# Shaping a nanobody against a colicin D immunity protein domain

The target is a bacterial protein containing a colicin D immunity protein domain: MTKREQLYYLLEAFKRGEYDIPTFCEAYQDVFYPDIPYDELTHSELAVFDALGEVVARFSPHEDDFKACPGFYRTAKEIEAAIQKASSDLSKQS

The starting binder is a nanobody of 114 residues: QVQLQESGGGLVQAGGSLRLSCAASGSTIGDDPVGWYRQAPGKQREFVAISYDGKEFYAGSVKGRFTISRDNAKNTVYLQMNSLEPEDTAVYYCNVIVRRRQYWGQGTQVTVSA

The two are predicted to dock like this:
């Protein structure tokens, strides 16, 4: 599978309930980073996947992280919303 | 690709001090977010400190006693721990986020005896 195919697969697999949030975040980082697939993705696709990657990189399931450093960490609900936004944005580009 | 090596842990009596080091290789840390976390046996992982965007944040339980710092010339993150208490006993982990990917050290044991 190309990296592009793997990225779309992860979005669909999450939608099907095959990944929990922590597992999705780990898998996403392994596919998209550090070797960003510039030659496989459009500029618009790159912008969507990079924005998702920024949110994913800051995921924390721990309440004390949020209390100690407001605004840095991202909750599981924020990751889920970012995945849904990424899927919506990608569907509008066809 | 980025590897983190923690050191400086050990056994110390209450009231003592330790300085933990976290040496990075494979990439320059620079301004990237860096942090320290700890986990004692039978407890949930606990936030200790983070340095992010020129700012430093601490858990309430360590504020005023612990200081996070970095030395970019050595590509190393530090945690200065003063006035140590038995409840500070834990495995301490450093963390960095480089190019939107998290990296973790293996942990270093800190034991504070009464």
């Amino acid at each position: 599978m190309t990296k592009r195919e793997q990225l779309y697969y992860l979005l669909e697999a999450f939608k099907r309930g095959e990944y929990d949030i922590p597992t999705f975040c780990e898998a996403y980082q392994d596919v998209f980073y550090p070797d960003i697939p510039y030659d496989e993705l459009t500029h618009s696709e790159l912008a969507v996947f990079d924005a998702l990657g920024e949110v994913v990189a800051r995921f924390s399931p721990h309440e004390d992280d949020f209390k100690a450093c407001p605004g840095f960490y991202r909750t599981a609900k924020e990751i889920e919303a970012a995945i849904q936004k990424a899927s919506s944005d990608l569907s509008k580009q066809s | 690709q980025v590897q983190l090596q923690e050191s400086g842990g050990g056994l110390v009596q209450a009231g003592g001090s330790l300085r933990l080091s976290c040496a990075a290789s494979g990439s320059t840390i620079g301004d990237d977010p860096v942090g320290w976390y700890r986990q004692a046996p039978g407890k949930q992982r606990e936030f200790v400190a983070i340095s992010y965007d020129g700012k430093e944040f601490y858990a309430g339980s360590v504020k005023g006693r612990f200081t996070i710092s970095r030395d970019n010339a050595k590509n190393t993150v530090y945690l200065q721990m003063n006035s140590l208490e038995p409840e500070d006993t834990a495995v301490y982990y450093c963390n960095v986020i480089v190019r939107r990917r998290q990296y973790w050290g293996q942990g270093t044991q800190v034991t504070v005896s009464a």

The site on the target combines helical residues, including Gln29, Asp30, Asp50, Ala57, Asp64 and Asp65, with loop residues such as Tyr33, Phe59, Cys69, Phe72 and Tyr73. The nanobody meets it with framework residues and its CDR loops. Numbering is sequential along each chain.

All structures and outcomes here are computed predictions, and no binding has been measured. Each variant is built from the best design so far, called the reference, and compared with it. Mutations are always in the binder.

## 1. Is Phe57Tyr with Gln102Leu deleterious to binding?

Yes, it is predicted to be deleterious. In the reference, CDR2's Phe57 rests against target Cys69, and CDR3's Gln102 hydrogen-bonds to the backbone of target Ala57. Leucine's side chain cannot make that bond, which may matter, but the variant has no reliable pose to inspect. Neither mutation is kept.

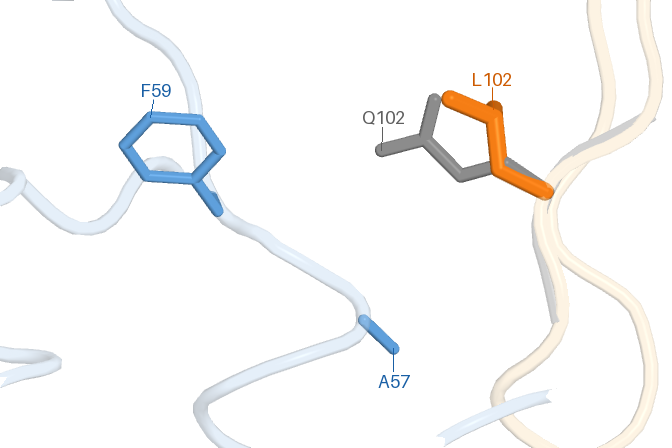
Gln102Leu is laid onto the earlier pose near target Ala57 and Phe59, with the old side chain gray, the new one orange and target residues blue. Dashes in these pictures mark polar contacts in a single prediction; the text follows the consensus of the predictions, so the two can differ.

## 2. Does Tyr52Phe with Phe57Ile enhance affinity?

No, predicted affinity is greatly diminished. These CDR2 rings normally lie against target Phe72 and Cys69, respectively. One loses its hydroxyl and the other becomes a branched aliphatic group. The variant cannot be placed with confidence, and the blame cannot be divided.

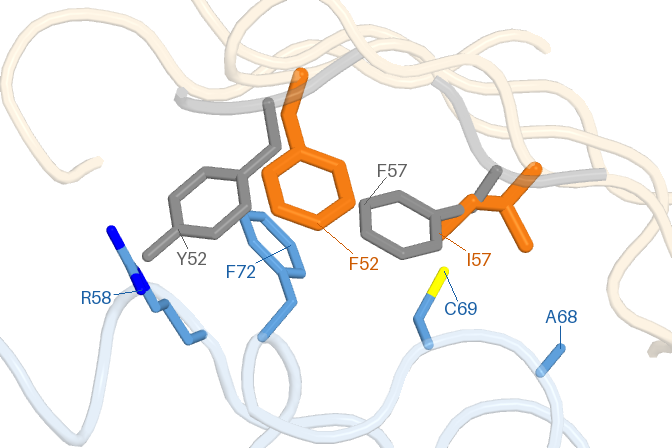
Tyr52Phe and Phe57Ile are shown with target Cys69 and Phe72.

## 3. Does Tyr52Trp reduce the binder's hold on the target?

Yes, the modelled hold is reduced. Tryptophan keeps the contact with target Phe72 and adds Cys69 and Gly71. In the framework, however, Arg45 stops packing against target His62, and Phe47 loses its packing and backbone hydrogen bond with target Asp64. The larger ring may shift how the whole binder sits.

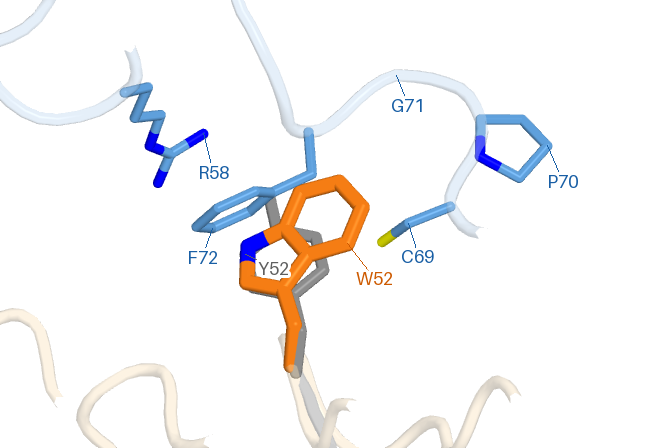
Tyr52Trp is shown with target Cys69, Gly71 and Phe72.

## 4. What does Glu56Thr with Phe57Tyr do to target engagement?

Predicted engagement is about the same. CDR2 position 56 makes no lasting contact either way, and Tyr57 lies against target Cys69 as phenylalanine does. Binder Arg100 gains packing against target Asp50. The tolerated ring change casts suspicion on Gln102Leu in variant 1, though it proves nothing. The reference stays.

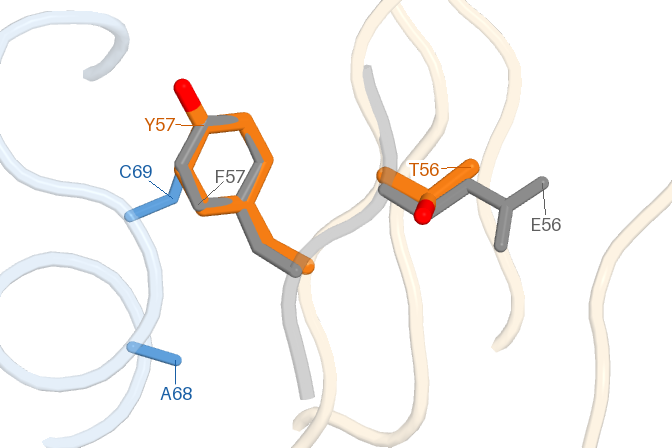
Phe57Tyr and Glu56Thr are shown with target Ala68 and Cys69.

## 5. How does Ile97Tyr with Arg100Ser affect complex formation?

Complex formation is predicted to be disfavoured. In CDR3, Ile97 touches target Ala57 and Phe72, while Arg100 lies along target Tyr33, Gly53 and Glu54 and forms a salt bridge with Asp50. Tyrosine may crowd the first spot, or serine may underfill the second. No dependable pose emerges, and both are dropped.

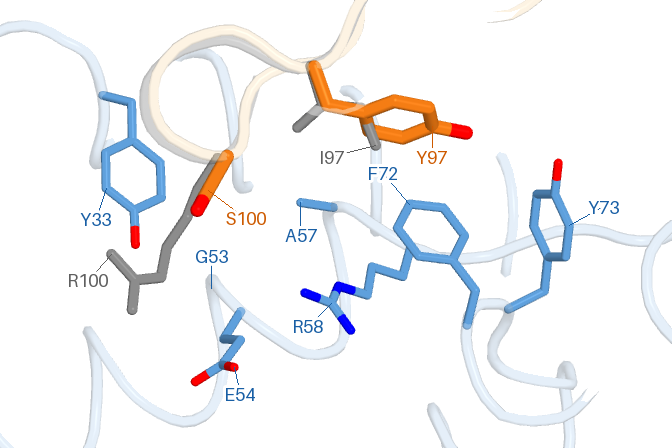
Arg100Ser and Ile97Tyr are laid onto the earlier pose near target Tyr33, Glu54, Ala57 and Phe72.

## 6. Is Ile50Leu with Arg100Asn deleterious to binding?

No, it is predicted to be advantageous. CDR2's Leu50 covers target Cys69 and Phe72, just as isoleucine does. Asn100 gives up the salt bridge to target Asp50 and a backbone hydrogen bond to Gln29, but keeps the packing against Tyr33, Gly53 and Glu54 and adds a hydrogen bond to Tyr33.

A compact amide may suit this spot better than a long charged chain, although neither mutation can be credited alone. Both enter the reference.

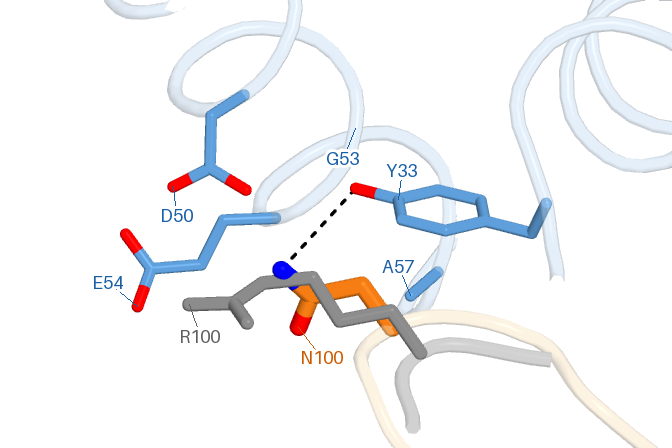
Arg100Asn is shown with target Tyr33, Asp50, Gly53 and Glu54.

## 7. Does Phe57Met with Arg101Phe enhance affinity?

No, predicted affinity is diminished. Met57 still meets target Cys69. In CDR3, Phe101 lies against target Gln29, Tyr33 and Pro34 but cannot reproduce arginine's salt bridge to Asp30. Binder Phe47 also lets go of target Asp64. New contacts, including a hydrogen bond from binder Tyr52 to target Arg58, apparently do not compensate.

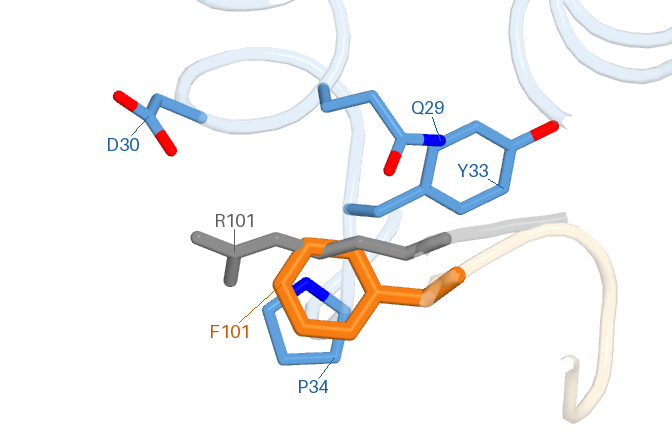
Arg101Phe is shown with target Gln29, Asp30, Tyr33 and Pro34.

## 8. Does Arg101His with Tyr103Phe reduce the binder's hold?

Yes, the computed hold is looser. Histidine, shorter and usually uncharged, stays against target Gln29 and Tyr33 but loses the salt bridge to Asp30. CDR3's Tyr103 only grazes target Pro34, and phenylalanine there makes no stable contact. Binder Tyr52 also slips off target Cys69, which it touches in the current reference. The missing charge is a plausible cause, but is not isolated.

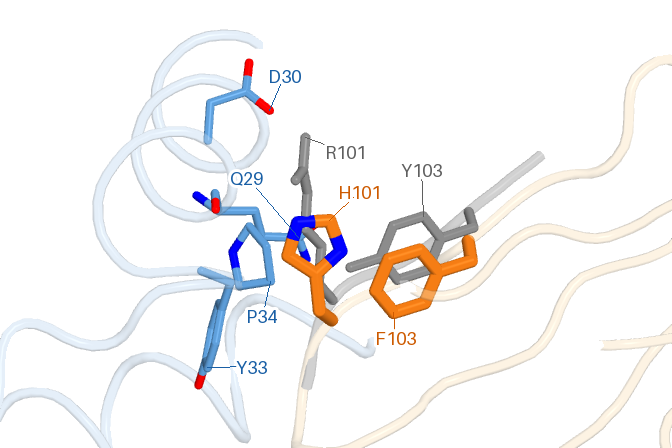
Arg101His and Tyr103Phe are shown with target Asp30, Tyr33 and Pro34.

## 9. What does Ile97Lys with Arg101Tyr do to target engagement?

Engagement is predicted to be much weaker, with no trustworthy pose. Lysine brings a charge to the nonpolar contact with target Ala57 and Phe72, while tyrosine removes the charge that pairs with target Asp30. Either mismatch could be responsible.

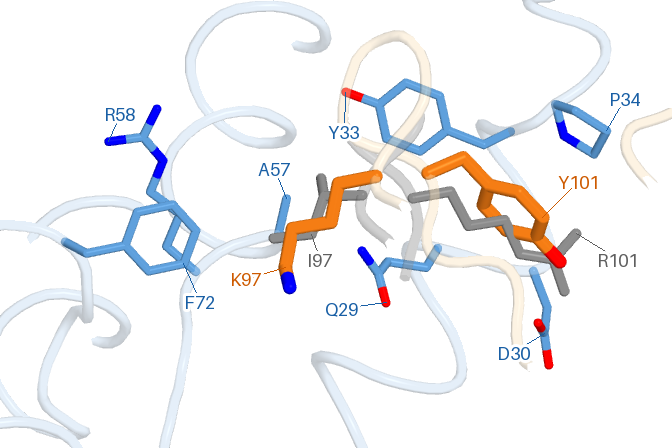
Arg101Tyr and Ile97Lys are shown with target Asp30, Tyr33, Ala57 and Phe72.

## 10. How does Tyr52Trp affect complex formation in the current reference?

Complex formation is predicted to be strongly disfavoured. Tryptophan keeps target Phe72 but trades Cys69 for Arg58 and Gly71. Binder Phe47 picks up target Cys69 while losing Asp64 and Tyr73. As in variant 3, extra bulk in CDR2 seems to unsettle the framework.

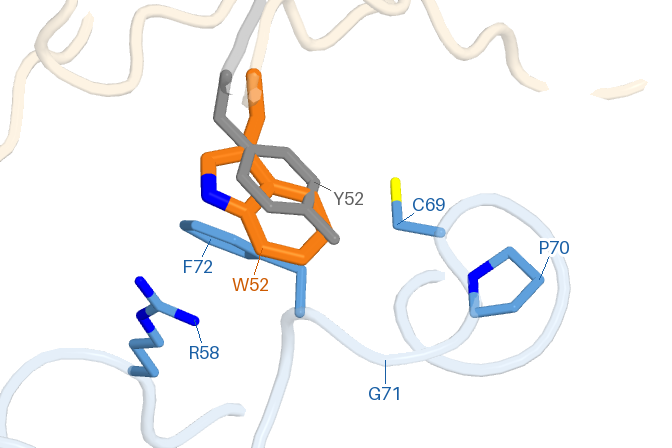
Tyr52Trp is shown with target Arg58, Cys69, Gly71 and Phe72.

## 11. Is Tyr52His deleterious to binding?

Yes, it is predicted to be highly deleterious, and the binder's placement becomes uncertain. Histidine is aromatic, but smaller and more polar than tyrosine, so it may cover target Cys69 and Phe72 poorly.

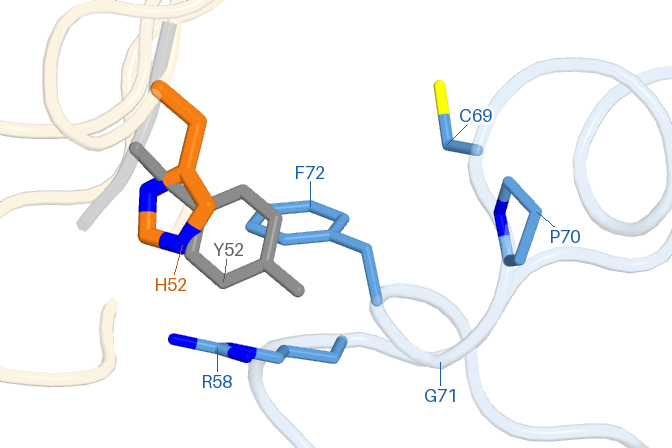
Tyr52His is shown with target Cys69, Pro70 and Phe72.

## 12. Does Pro33Val with Arg101Ser enhance affinity?

No, predicted affinity falls sharply. Valine replaces the rigid CDR1 proline that sits against target Phe72, and serine cannot form the salt bridge to target Asp30. Without a credible pose, the two effects cannot be separated.

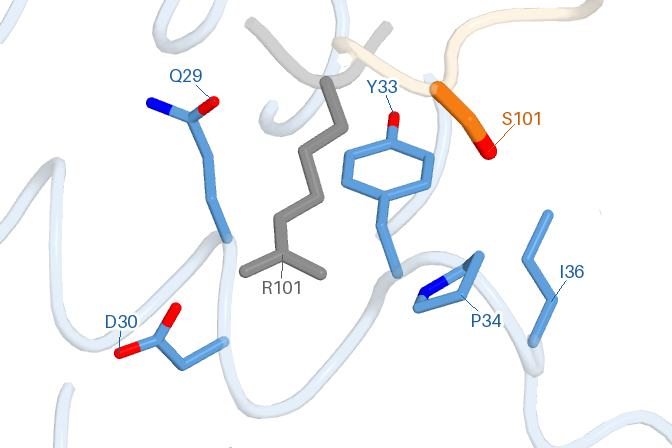
Arg101Ser is shown with target Gln29, Asp30 and Tyr33.

## 13. Does Pro33Ile reduce the binder's hold?

Yes, the modelled hold is greatly reduced, and no convincing pose is found. Isoleucine is nonpolar too, so that property alone seems insufficient beside target Phe72. Proline's compact ring, or its restraint of the backbone, may be what counts.

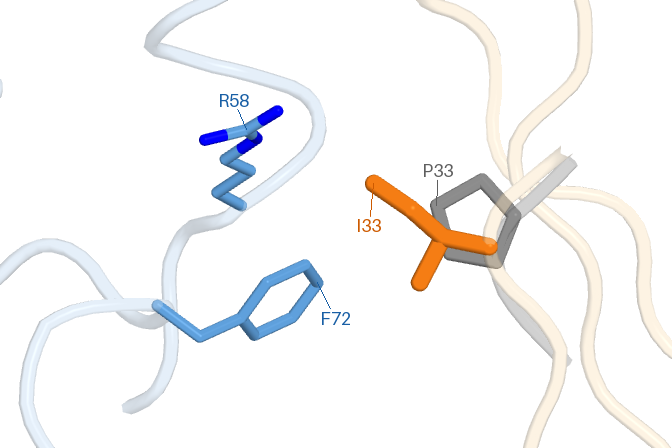
Pro33Ile is shown with target Arg58 and Phe72.

## 14. What does Phe57Leu with Ile97Phe do to target engagement?

Predicted engagement is far weaker. The pair removes a ring beside target Cys69 and adds one beside target Ala57 and Phe72. Both positions stay hydrophobic, which suggests that shape matters, but the pose is too uncertain to show which change is at fault.

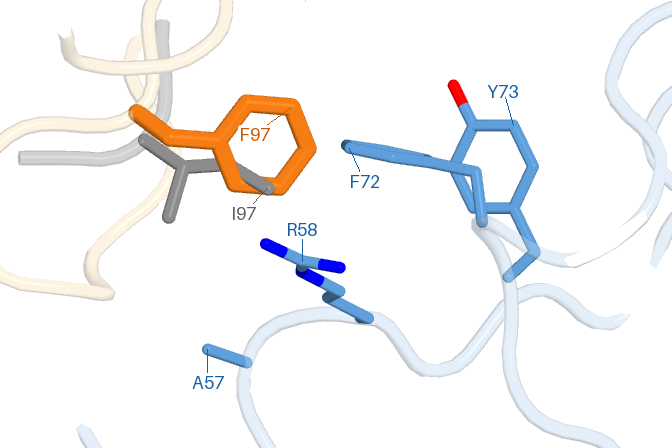
Ile97Phe is shown with target Ala57, Phe72 and Tyr73.

## 15. How does Gln102Lys affect complex formation?

Complex formation is predicted to be favoured. Glutamine hydrogen-bonds to the backbone of target Ala57 and, through its own backbone, to target Gln29. Lysine instead bonds to the backbone of target Phe59, while binder Asn100 takes over the backbone bond to Gln29. A longer, flexible donor may let CDR3 settle more comfortably. The mutation joins the reference.

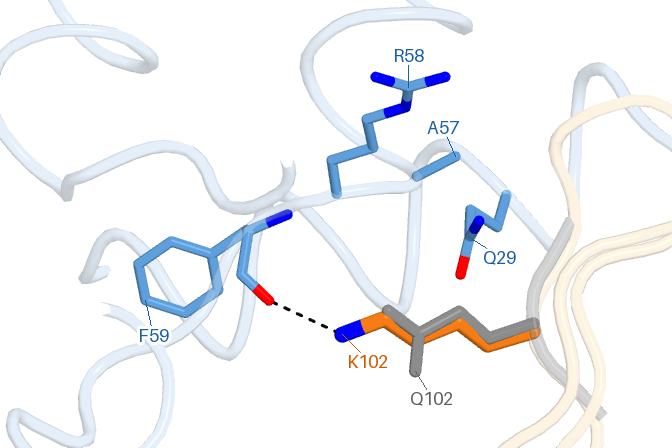
Gln102Lys is shown with target Gln29, Ala57 and Phe59.

## 16. Is Tyr52Leu deleterious to binding?

Yes, the predicted harm is large. Leucine still touches target Phe72 but no longer reaches Cys69, and binder Asn100 loses its backbone hydrogen bond to target Gln29. Tyrosine's particular shape may help position the binder well beyond CDR2.

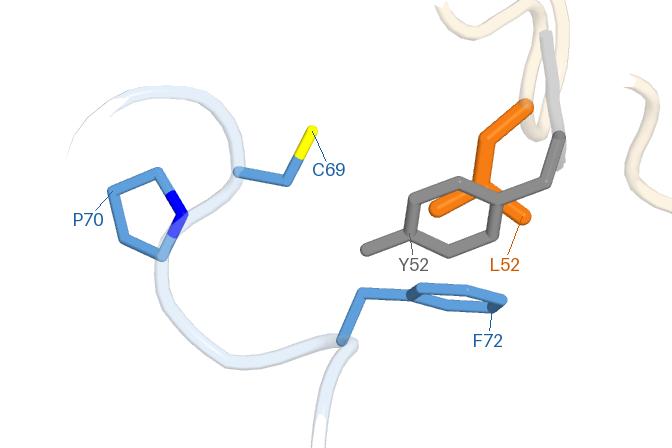
Tyr52Leu is shown with target Cys69, Pro70 and Phe72.

## 17. Does Arg101Lys enhance affinity?

Yes, predicted affinity is enhanced. Lysine preserves the salt bridge to target Asp30 and the packing against Tyr33, dropping the contact with Pro34. The retained charge distinguishes it from the earlier replacements here, but the contacts do not explain why it beats arginine. It is carried forward.

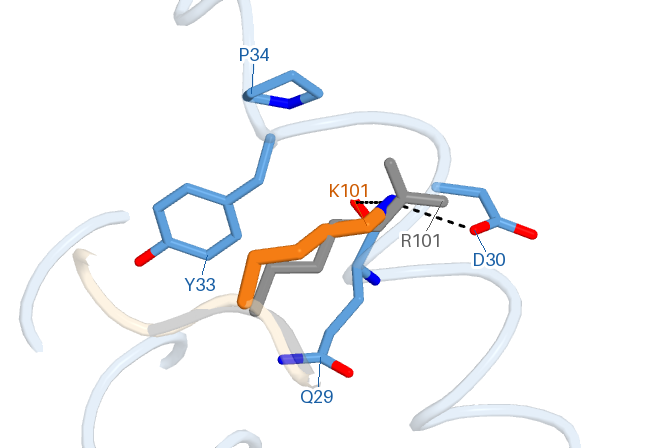
Arg101Lys is shown with target Asp30, Tyr33 and Pro34.

## 18. Does Tyr52Val reduce the binder's hold?

Yes, the computed hold is much reduced. Valine keeps target Phe72 and loses Cys69. Binder Phe47 gains that cysteine but releases target Asp64, and binder Arg45 swaps packing on target His62 for a backbone hydrogen bond. A small side chain apparently disturbs the framework much as a large one does.

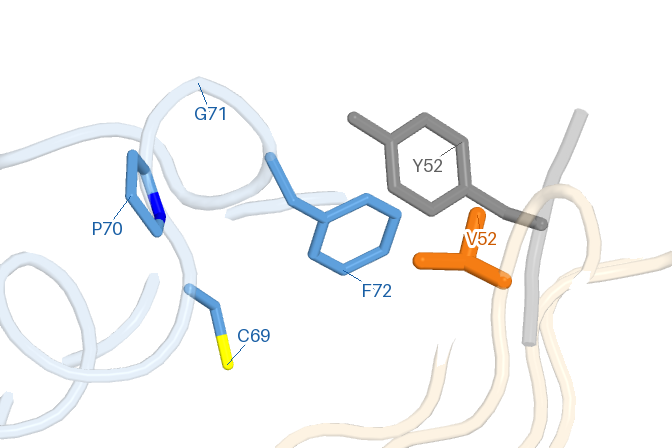
Tyr52Val is shown with target Cys69, Gly71 and Phe72.

## 19. What does Pro33Tyr do to target engagement?

Engagement is predicted to be much weaker, and the variant has no well-defined pose. Tyrosine could in principle stack with target Phe72, but like isoleucine it adds bulk and removes proline's backbone restraint. The reference stays.

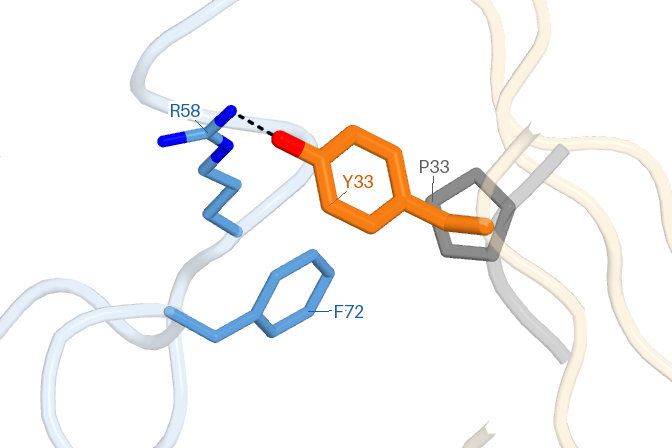
Pro33Tyr is shown with target Arg58 and Phe72.

## Which design is best overall?

Variant 17 is best, carrying Ile50Leu, Arg100Asn, Arg101Lys and Gln102Lys. It is predicted to bind far better than the starting design, with a confidently modelled interface.

Its sequence is: QVQLQESGGGLVQAGGSLRLSCAASGSTIGDDPVGWYRQAPGKQREFVALSYDGKEFYAGSVKGRFTISRDNAKNTVYLQMNSLEPEDTAVYYCNVIVRNKKYWGQGTQVTVSA

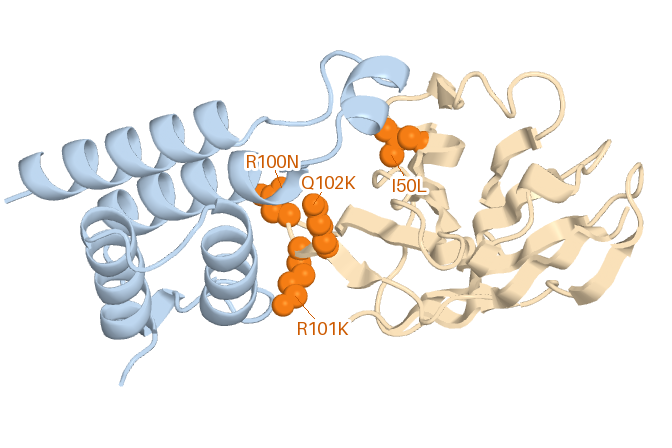
The final complex shows the target in pale blue, the binder in pale orange and the side chains that differ from the start as orange spheres.

## What does this target want from a binder?

The predictions favour a closely fitted, largely nonpolar surface around target Phe72 and Cys69, supplied by binder Pro33, Leu50, Tyr52, Phe57 and Ile97. Pro33 and Tyr52 have the firmest support, since every single mutation tried at either position does worse. An aromatic ring at 57 and isoleucine at 97 look safest, though that evidence comes from paired mutations.

In CDR3, they favour polar side chains: asparagine at 100 to hydrogen-bond with target Tyr33, a positive charge at 101 (preferably lysine) for target Asp30, and lysine at 102 to reach the backbone of target Phe59. The salt bridge to target Asp50 appears dispensable.

The framework, never mutated here, carries the rest. Binder Tyr37 hydrogen-bonds to target Tyr73, Arg45 meets target His62 and Asp65, and Phe47 lies across target Asp64, Asp65, Ala68 and Tyr73.

The predictions argue against resizing binder position 52, replacing Pro33, putting a ring or charge at 97, neutralising 101, or gaining local contacts at the expense of the framework's contact with target Asp64.